# Shaping a nanobody against a DUF7455 domain

The surface covered by this nanobody was a largely hydrophobic patch where the target's strands met a helix, bordered by charged and polar loop residues. The target was a DUF7455 domain-containing protein from Actinomycetota, possibly just one domain of it. Nothing here was measured: all structures and binding effects were computational predictions.

Target sequence: MTENLLLTSSPLSALDRCDRCGAQAYVRAVMANGFELLFCAHHAKKYQDGLASTAARIDDETERLSAESTAK

Starting nanobody: EVQLQESGGGLVQAGGSLRLSCAASGSGIIILLAGWYRQAPGKQREVVAVIKDDGNIMYVDSVKGRFTISRDNAKNTVYLQMNSLKPEDTAVYYCNVIHTTEGLGMEWGKGTLVTVSS

Structure prediction before any mutation:
């Protein structure tokens, strides 16, 4: 049984934390080595080029932040 | 440019111990995810152990209780302590690191051979 395949497609929640800084995660990167990393919107943007070249799949939920929380 | 240097492989008798090291070159490196993988002759590469920056660790069942993954962030080095070695642990062991030097990157080591004799 491959446990890594069971980590796909679940929506991110407030319990999911950025692996770089611990803030709430809005992006899931399934890496080419078979494991996933989670990123907040800031770090997902900062690392977007590296993620594009190294991740097998990127699940970007940052539109939820923009669509539901409007900056002043 | 980030490069990985593995060390600590070799020939050991069953029941013995080895400690593998994987040192990442460069300053300002943050390792988000590091792991050890192995490939025995004629077999597919398999995960052995993985450690995240937050200390979350995963082991394949066949090594639980015998192997310990750890890291030293000051040295940008990841270790695999292998105890109670068995002949079936014989393989080339590879380090894999996901890091944030200039941006996010992923690197594989060249591998270090571990041979466990009966």
């Amino acid at each position: 049984m491959t446990e890594n395949l069971l980590l796909t497609s679940s929506p991110l929640s407030a319990l999911d934390r950025c692996d770089r800084c611990g803030a709430q995660a809005y992006v899931r990167a399934v890496m080419a080595n078979g494991f996933e990393l989670l990123f907040c919107a800031h770090h997902a943007k900062k690392y977007q080029d590296g993620l594009a070249s190294t991740a097998a799949r990127i699940d970007d939920e940052t539109e939820r932040l923009s669509a539901e929380s409007t900056a002043k | 440019e980030v490069q990985l240097q593995e060390s600590g492989g070799g020939l050991v008798q069953a029941g013995g111990s080895l400690r593998l090291s994987c040192a990442a070159s460069g300053s300002g490196i943050i390792i988000l995810l590091a792991g050890w993988y192995r490939q025995a002759p004629g077999k597919q590469r398999e995960v052995v152990a993985v450690i995240k920056d937050d200390g979350n660790i995963m082991y394949v069942d066949s090594v639980k209780g015998r192997f310990t993954i750890s890291r030293d962030n000051a040295k940008n080095t990841v270790y695999l302590q292998m105890n109670s070695l068995k002949p079936e642990d014989t393989a080339v062991y590879y380090c894999n690191v996901i890091h944030t030097t200039e941006g996010l990157g992923m690197e594989w080591g060249k591998g270090t051979l571990v041979t466990v004799s009966s």

Residues are numbered sequentially along each chain, not by an antibody scheme, and belong to the binder unless assigned to the target. The binder's three variable loops are CDR1, CDR2 and CDR3. Each mutant was built from and compared with the current lead, initially the starting nanobody.

## Mutant 1

Introduced into CDR3, Thr100 to Trp and Met106 to Ser were a predicted setback for binding. Thr100 had rested on target Tyr47, and Met106 on target Asn33 and Thr54. The mutant had no reliable pose, so crowding by tryptophan and lost methionine packing both remained possible causes.

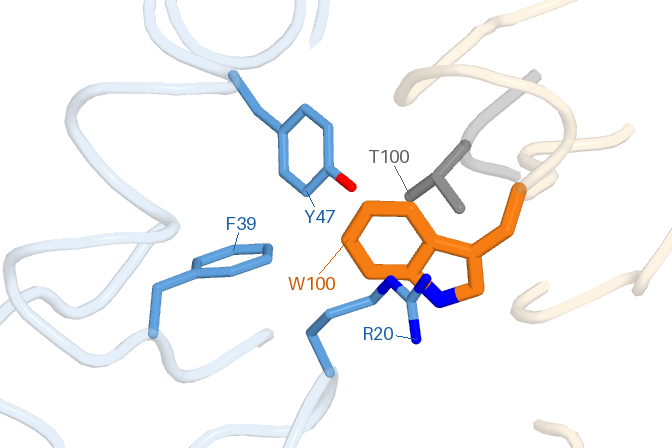
Thr100 to Trp near target Arg20, Phe39 and Tyr47, with the old side chain gray, the new one orange and target residues blue. Here and below, any dashes link polar atoms that lie close in one sampled model; the description keeps to bonds found in a majority of the models.

## Mutant 2

The variant with Ile30 to Asp (CDR1) and Asn96 to Leu (CDR3) probably bound worse, by prediction. Ile30 had grazed target Arg20, while Asn96 had hydrogen-bonded to target Asn33. Leucine's side chain cannot make that bond, a plausible cost, although the complex could not be modelled confidently.

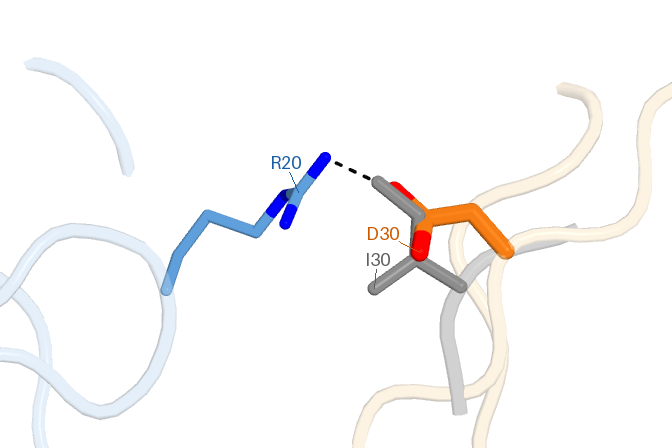
Ile30 to Asp beside target Arg20.

## Mutant 3

For Leu33 to Val (CDR1) with Gly103 to Tyr (CDR3), binding was expected to fall. Valine still packed against target Leu37, and tyrosine, like glycine, only skimmed target Tyr47. Framework Tyr37 even gained a hydrogen bond to target Asn33, so the contacts left the decline unexplained.

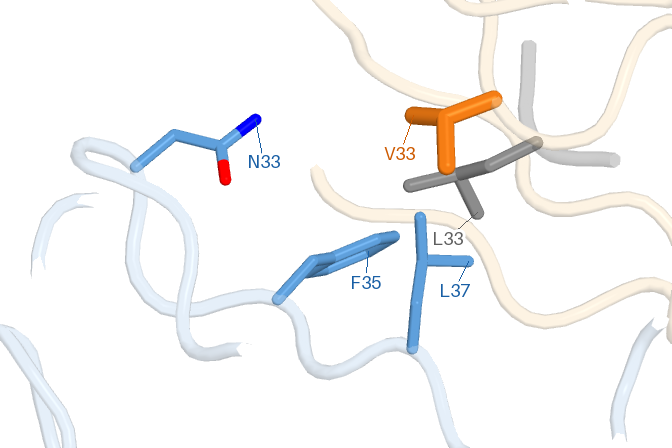
Leu33 to Val near target Asn33, Phe35 and Leu37.

## Mutant 4

Together, Thr100 to Phe, Gly103 to Ile and Leu104 to Met, all in CDR3, set predicted binding back. Phe100 reached beyond target Tyr47 to target Asp19, Arg20 and Phe39, while Ile103 stayed peripheral. Met104 kept leucine's contacts with target Phe39, Tyr47 and Leu51 but missed target Gly50. Leu32 and Ile98 also lost packing, suggesting that the ring's extra reach came at a price.

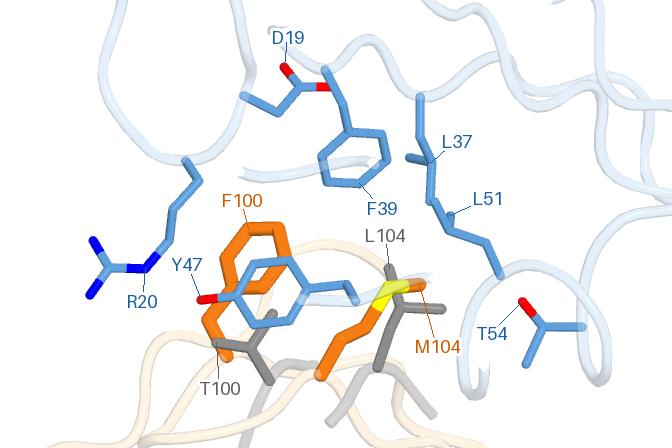
Leu104 to Met and Thr100 to Phe among target Arg20, Phe39, Tyr47 and Leu51.

## Mutant 5

With Asp53 to Pro (CDR2) and Leu104 to Gln (CDR3), the binder was predicted to bind far worse. Asp53 had been marginal, beside target Asp19, but Leu104 had nestled among target Phe39, Tyr47, Gly50 and Leu51. No trustworthy pose emerged. A polar amide probably suited that hydrophobic pocket poorly, though proline may also have distorted CDR2.

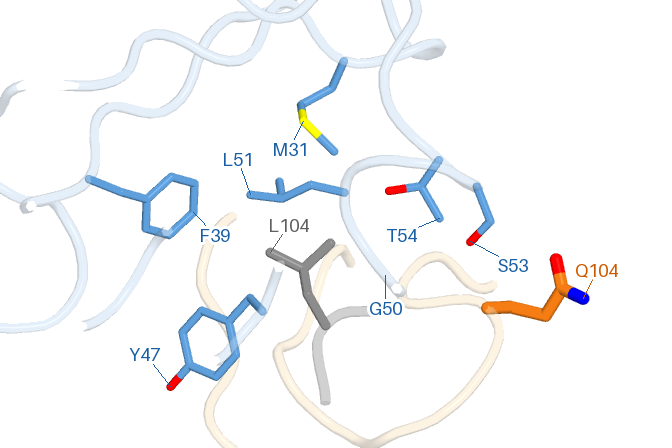
Leu104 to Gln, laid onto the earlier design's pose, near target Phe39, Tyr47, Gly50 and Leu51.

## Mutant 6

For the CDR3 substitutions His99 to Tyr, Gly103 to Thr and Leu104 to Phe, binding was expected to rise. Position 99 still made no steady contact, and position 103 still just brushed target Tyr47. Phe104 kept leucine's partners and added target Leu37 and Thr54, suggesting that the flat ring filled the pocket better, although it was not tested alone. All three substitutions entered the current lead.

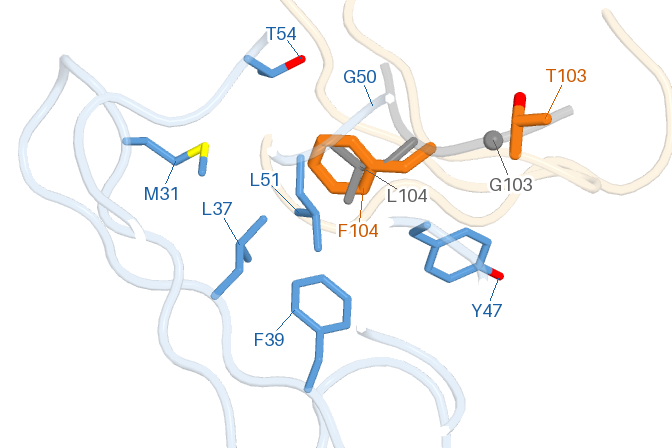
Leu104 to Phe and Gly103 to Thr near target Leu37, Phe39, Tyr47, Leu51 and Thr54.

## Mutant 7

Asp53 to Lys (CDR2) with Phe104 to Ala (CDR3) was a setback for computed binding. Lysine removed a like-charge pairing with target Asp19 but formed no salt bridge, and Asp54 now lay near that same acid. Of the ring's partners, alanine retained only target Tyr47 and Gly50, probably leaving the pocket underfilled.

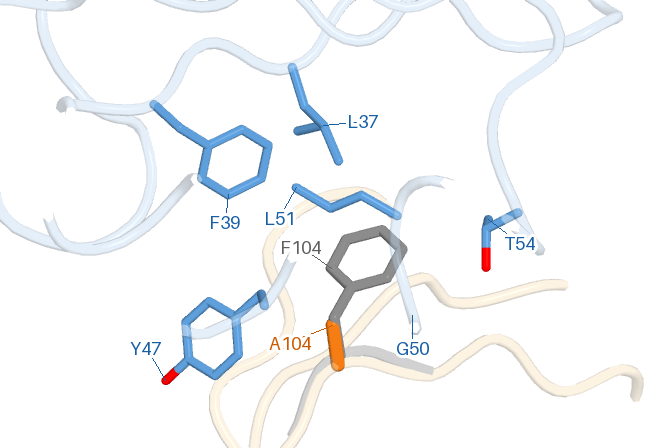
Phe104 to Ala among target Leu37, Phe39, Tyr47, Gly50 and Leu51.

## Mutant 8

The mutant combining Val50 to Met (CDR2) with Thr101 to Ile and Phe104 to Ser (CDR3) was predicted to bind far worse. Val50 had packed on target Asn33 and Phe35, and Thr101 had lightly touched target Tyr47. Without a credible pose the cause stayed uncertain, but small, polar serine seemed a poor replacement for the pocket-filling ring.

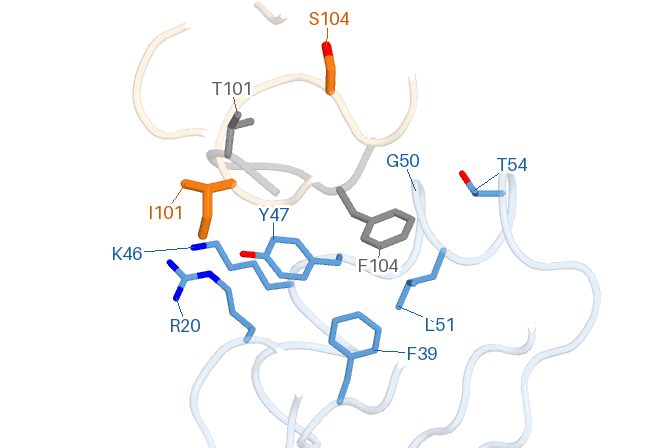
Phe104 to Ser and Thr101 to Ile, laid onto the earlier design's pose, near target Phe39, Lys46, Tyr47 and Leu51.

## Mutant 9

For Leu32 to Tyr (CDR1), Val50 to Ile (CDR2) and Thr100 to Leu (CDR3), expected binding fell sharply. Ile50 and Leu100 kept their predecessors' packing partners, whereas Tyr32 held target Leu37 but lost target Phe39. Ile30 left target Arg20, and Glu102 lost its salt bridge to target Lys46. The added bulk may have disturbed how the loops sat.

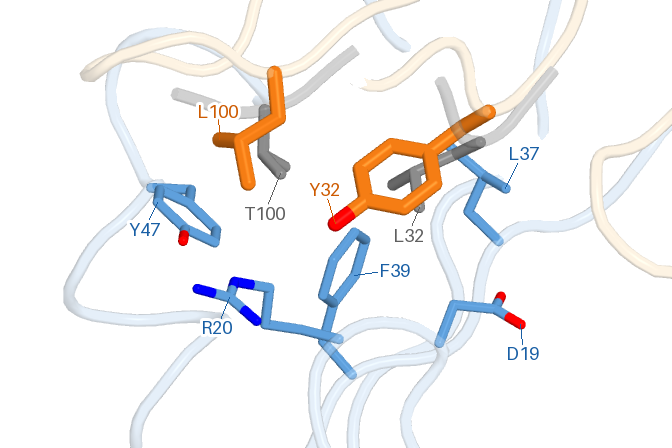
Leu32 to Tyr and Thr100 to Leu near target Arg20, Leu37, Phe39 and Tyr47.

## Mutant 10

Introduced together, Leu33 to Ser (CDR1) and Tyr59 to Phe (CDR2) weakened predicted binding. Leu33 had lain against target Met31 and Phe35, whereas serine merely grazed target Asn33 and Leu37. The Glu102 salt bridge also disappeared. Neither residue at 59 made steady contact, so lost hydrophobic cover over the target's strands seemed the likelier cause.

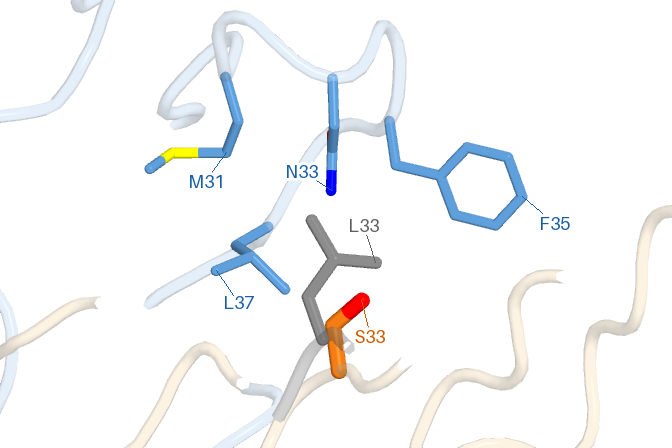
Leu33 to Ser near target Met31, Asn33, Phe35 and Leu37.

## Mutant 11

The variant carrying Ile57 to Asp (CDR2) and Phe104 to Pro (CDR3) bound far worse in the prediction and could not be placed with confidence. Ile57 had only skimmed target Phe35. Proline at 104 removed the large ring and constrained the backbone, either of which could have spoiled the pocket fit.

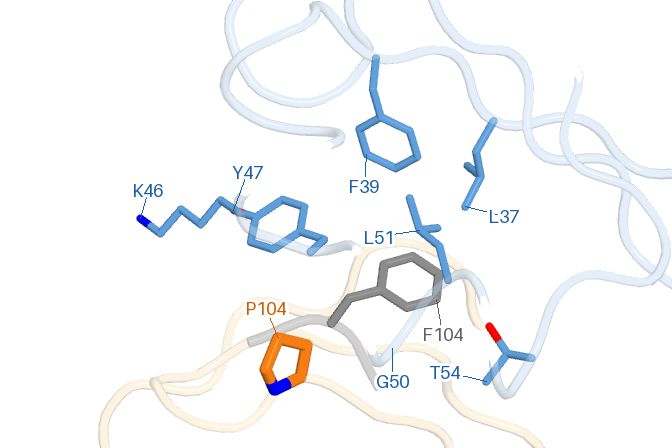
Phe104 to Pro near target Leu37, Phe39, Tyr47 and Leu51.

## Mutant 12

For Leu32 to Gly (CDR1) with Glu102 to Asp (CDR3), the model expected binding to rise. Glycine gave up most of leucine's packing on target Leu37 and Phe39, and the shorter acid lost the salt bridge to target Lys46. However, Gly28 and Thr100 gained backbone hydrogen bonds to target Arg20, and Leu33 added target Leu37. Glycine's small size and flexibility may have let the loops settle closer. Both substitutions joined the current lead.

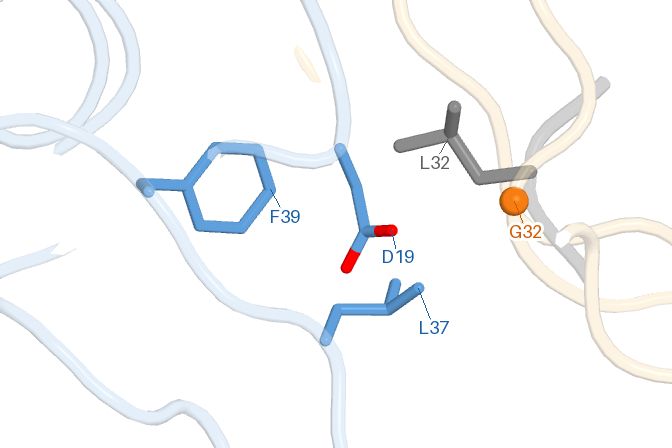
Leu32 to Gly near target Asp19, Leu37 and Phe39.

## Mutant 13

In CDR1, Gly32 to Arg and Leu33 to Tyr were a large predicted setback. Gly32 had made glancing contact with target Leu37, while Leu33 had covered target Met31, Phe35 and Leu37. No dependable pose resulted, perhaps because the larger, more polar side chains did not fit against those strands.

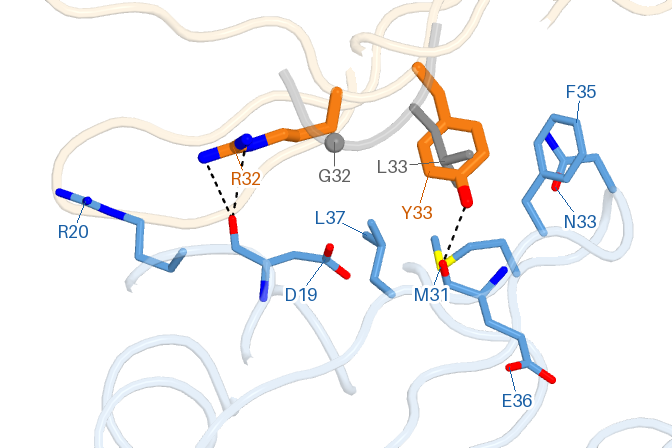
Leu33 to Tyr and Gly32 to Arg near target Arg20, Met31, Phe35 and Leu37.

## Mutant 14

The variant with Gly32 to Leu (CDR1) and Ile98 to Ala (CDR3) was modelled as probably binding worse. Leu32 recovered its packing on target Leu37 and Phe39, but both backbone hydrogen bonds to target Arg20 vanished, consistent with glycine having made room for them. Ala98 also lost isoleucine's contact with target Met31, so either substitution could have contributed.

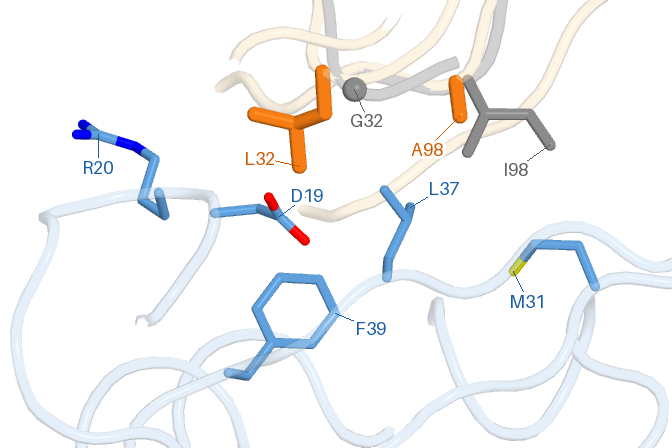
Gly32 to Leu and Ile98 to Ala near target Arg20, Met31, Leu37 and Phe39.

## Mutant 15

For Ile29 to Trp and Leu33 to Ile (CDR1) with Lys52 to Arg (CDR2), predicted binding dropped steeply. Ile29 had only brushed target Arg20. Lys52 had formed a salt bridge with target Asp19, packed on target Phe35 and hydrogen-bonded to the backbone of target Glu36. Arginine kept the charge and isoleucine the hydrophobicity, so shape may have mattered, but no reliable pose was available to check.

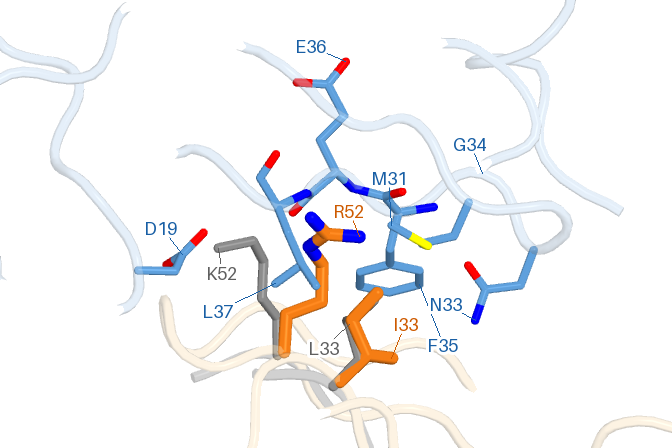
Lys52 to Arg and Leu33 to Ile, laid onto the earlier design's pose, near target Asp19, Phe35, Glu36 and Leu37.

## Mutant 16

Leu33 to Ala (CDR1) with Ile98 to Phe (CDR3) was a major setback for predicted binding. Alanine lost target Met31 and scarcely reached target Phe35 and Leu37. Phe98 kept isoleucine's contact with target Met31 and added target Thr54, so the gap left at 33 looked the more likely problem.

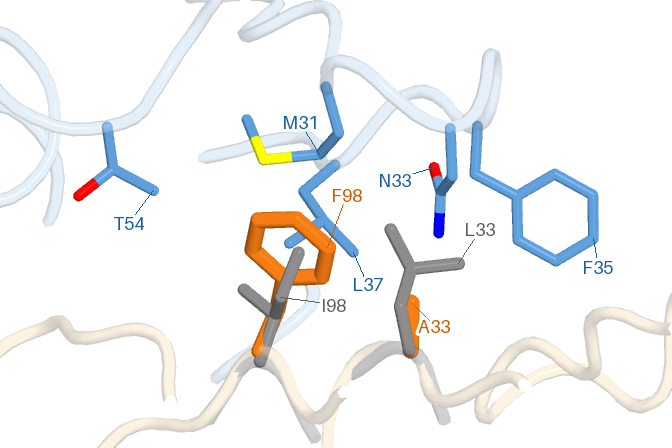
Ile98 to Phe and Leu33 to Ala among target Met31, Phe35, Leu37 and Thr54.

## Mutant 17

With Gly32 to Ser (CDR1) plus Thr101 to Asn and Asp102 to Ser (CDR3), the binder was expected to bind far worse. Ser32 packed on target Leu37, Asn101 preserved the backbone hydrogen bond to target Tyr47, and position 102 stayed marginal. Thr100 lost its backbone bond to target Arg20, though that hardly explained so large a drop.

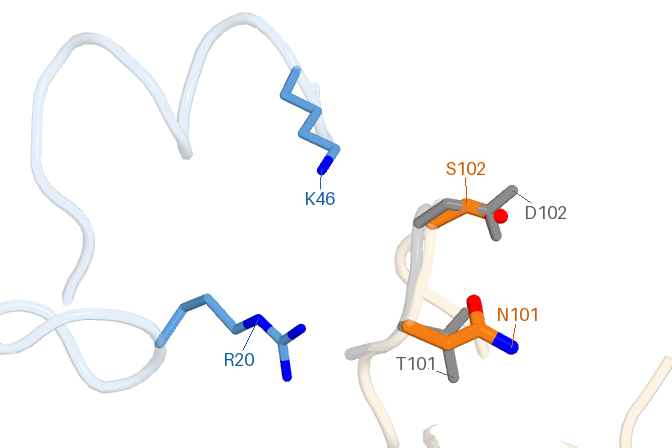
Thr101 to Asn and Asp102 to Ser near target Arg20 and Lys46.

## Mutant 18

For the CDR3 reversions Thr103 to Gly and Phe104 to Leu, binding was expected to fall. Position 103 remained at the edge of target Tyr47. Leucine kept most of the pocket contacts but did not reach target Leu37, supporting the inference that the ring fitted more fully, though Thr103 may also have mattered.

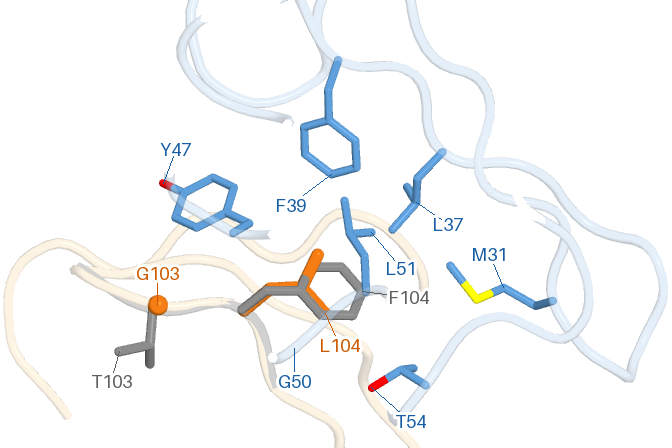
Phe104 to Leu and Thr103 to Gly near target Leu37, Phe39, Tyr47 and Leu51.

## Mutant 19

Introduced together, Asp54 to Pro (CDR2) and Ile98 to Phe (CDR3) improved predicted binding. Phe98 again added target Thr54 to its packing on target Met31, this time with Leu33 intact, which pointed to Ala33 as the trouble in mutant 16. Position 54 made no steady contact before or after, but neighboring Asp53 no longer sat close to target Asp19, possibly easing repulsion. Both substitutions were kept.

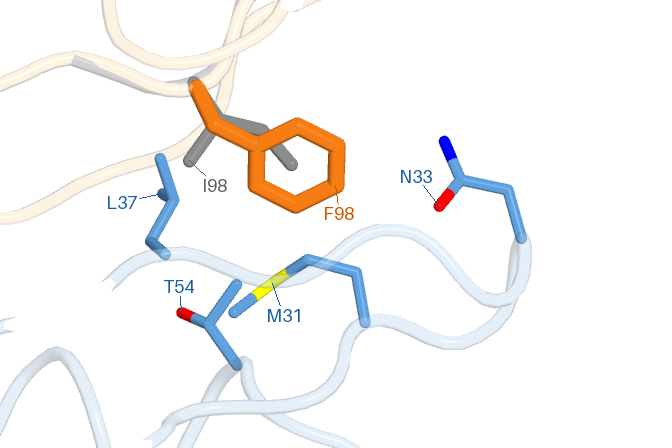
Ile98 to Phe near target Met31, Asn33, Leu37 and Thr54.

## The resulting design

Mutant 19 was the best design overall, with a confidently modelled interface and far better predicted binding than the start. It carried Leu32 to Gly, Asp54 to Pro, Ile98 to Phe, His99 to Tyr, Glu102 to Asp, Gly103 to Thr and Leu104 to Phe.

Final sequence: EVQLQESGGGLVQAGGSLRLSCAASGSGIIIGLAGWYRQAPGKQREVVAVIKDPGNIMYVDSVKGRFTISRDNAKNTVYLQMNSLKPEDTAVYYCNVFYTTDTFGMEWGKGTLVTVSS

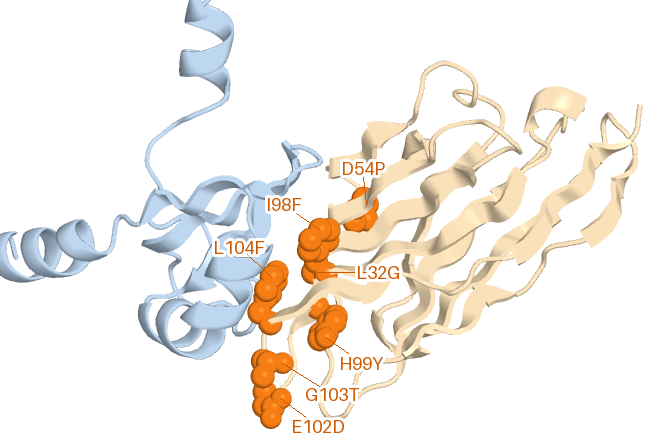
The whole final complex, with the target pale blue, the binder pale orange and side chains that differ from the start as orange spheres.

## What this target wants from a binder

Because substitutions came in groups, each preference was an inference. The predictions favored a hydrophobic center: Phe104 in the pocket lined by target Met31, Leu37, Phe39, Tyr47, Gly50, Leu51 and Thr54, Phe98 beside it, and Leu33 across the strands. Val50, Asn56 and Met58 covered target Phe35.

At the polar rim, they favored Lys52 pairing with target Asp19, and a glycine at 32 that apparently let Gly28 and Thr100 hydrogen-bond to target Arg20. Thr101 added a backbone bond to target Tyr47, while the salt bridge to target Lys46 appeared dispensable.

The predictions argued against small, polar or proline residues at 104, any of the tested replacements for Leu33, bulkier side chains at 32 or 100, and possibly acids close to target Asp19.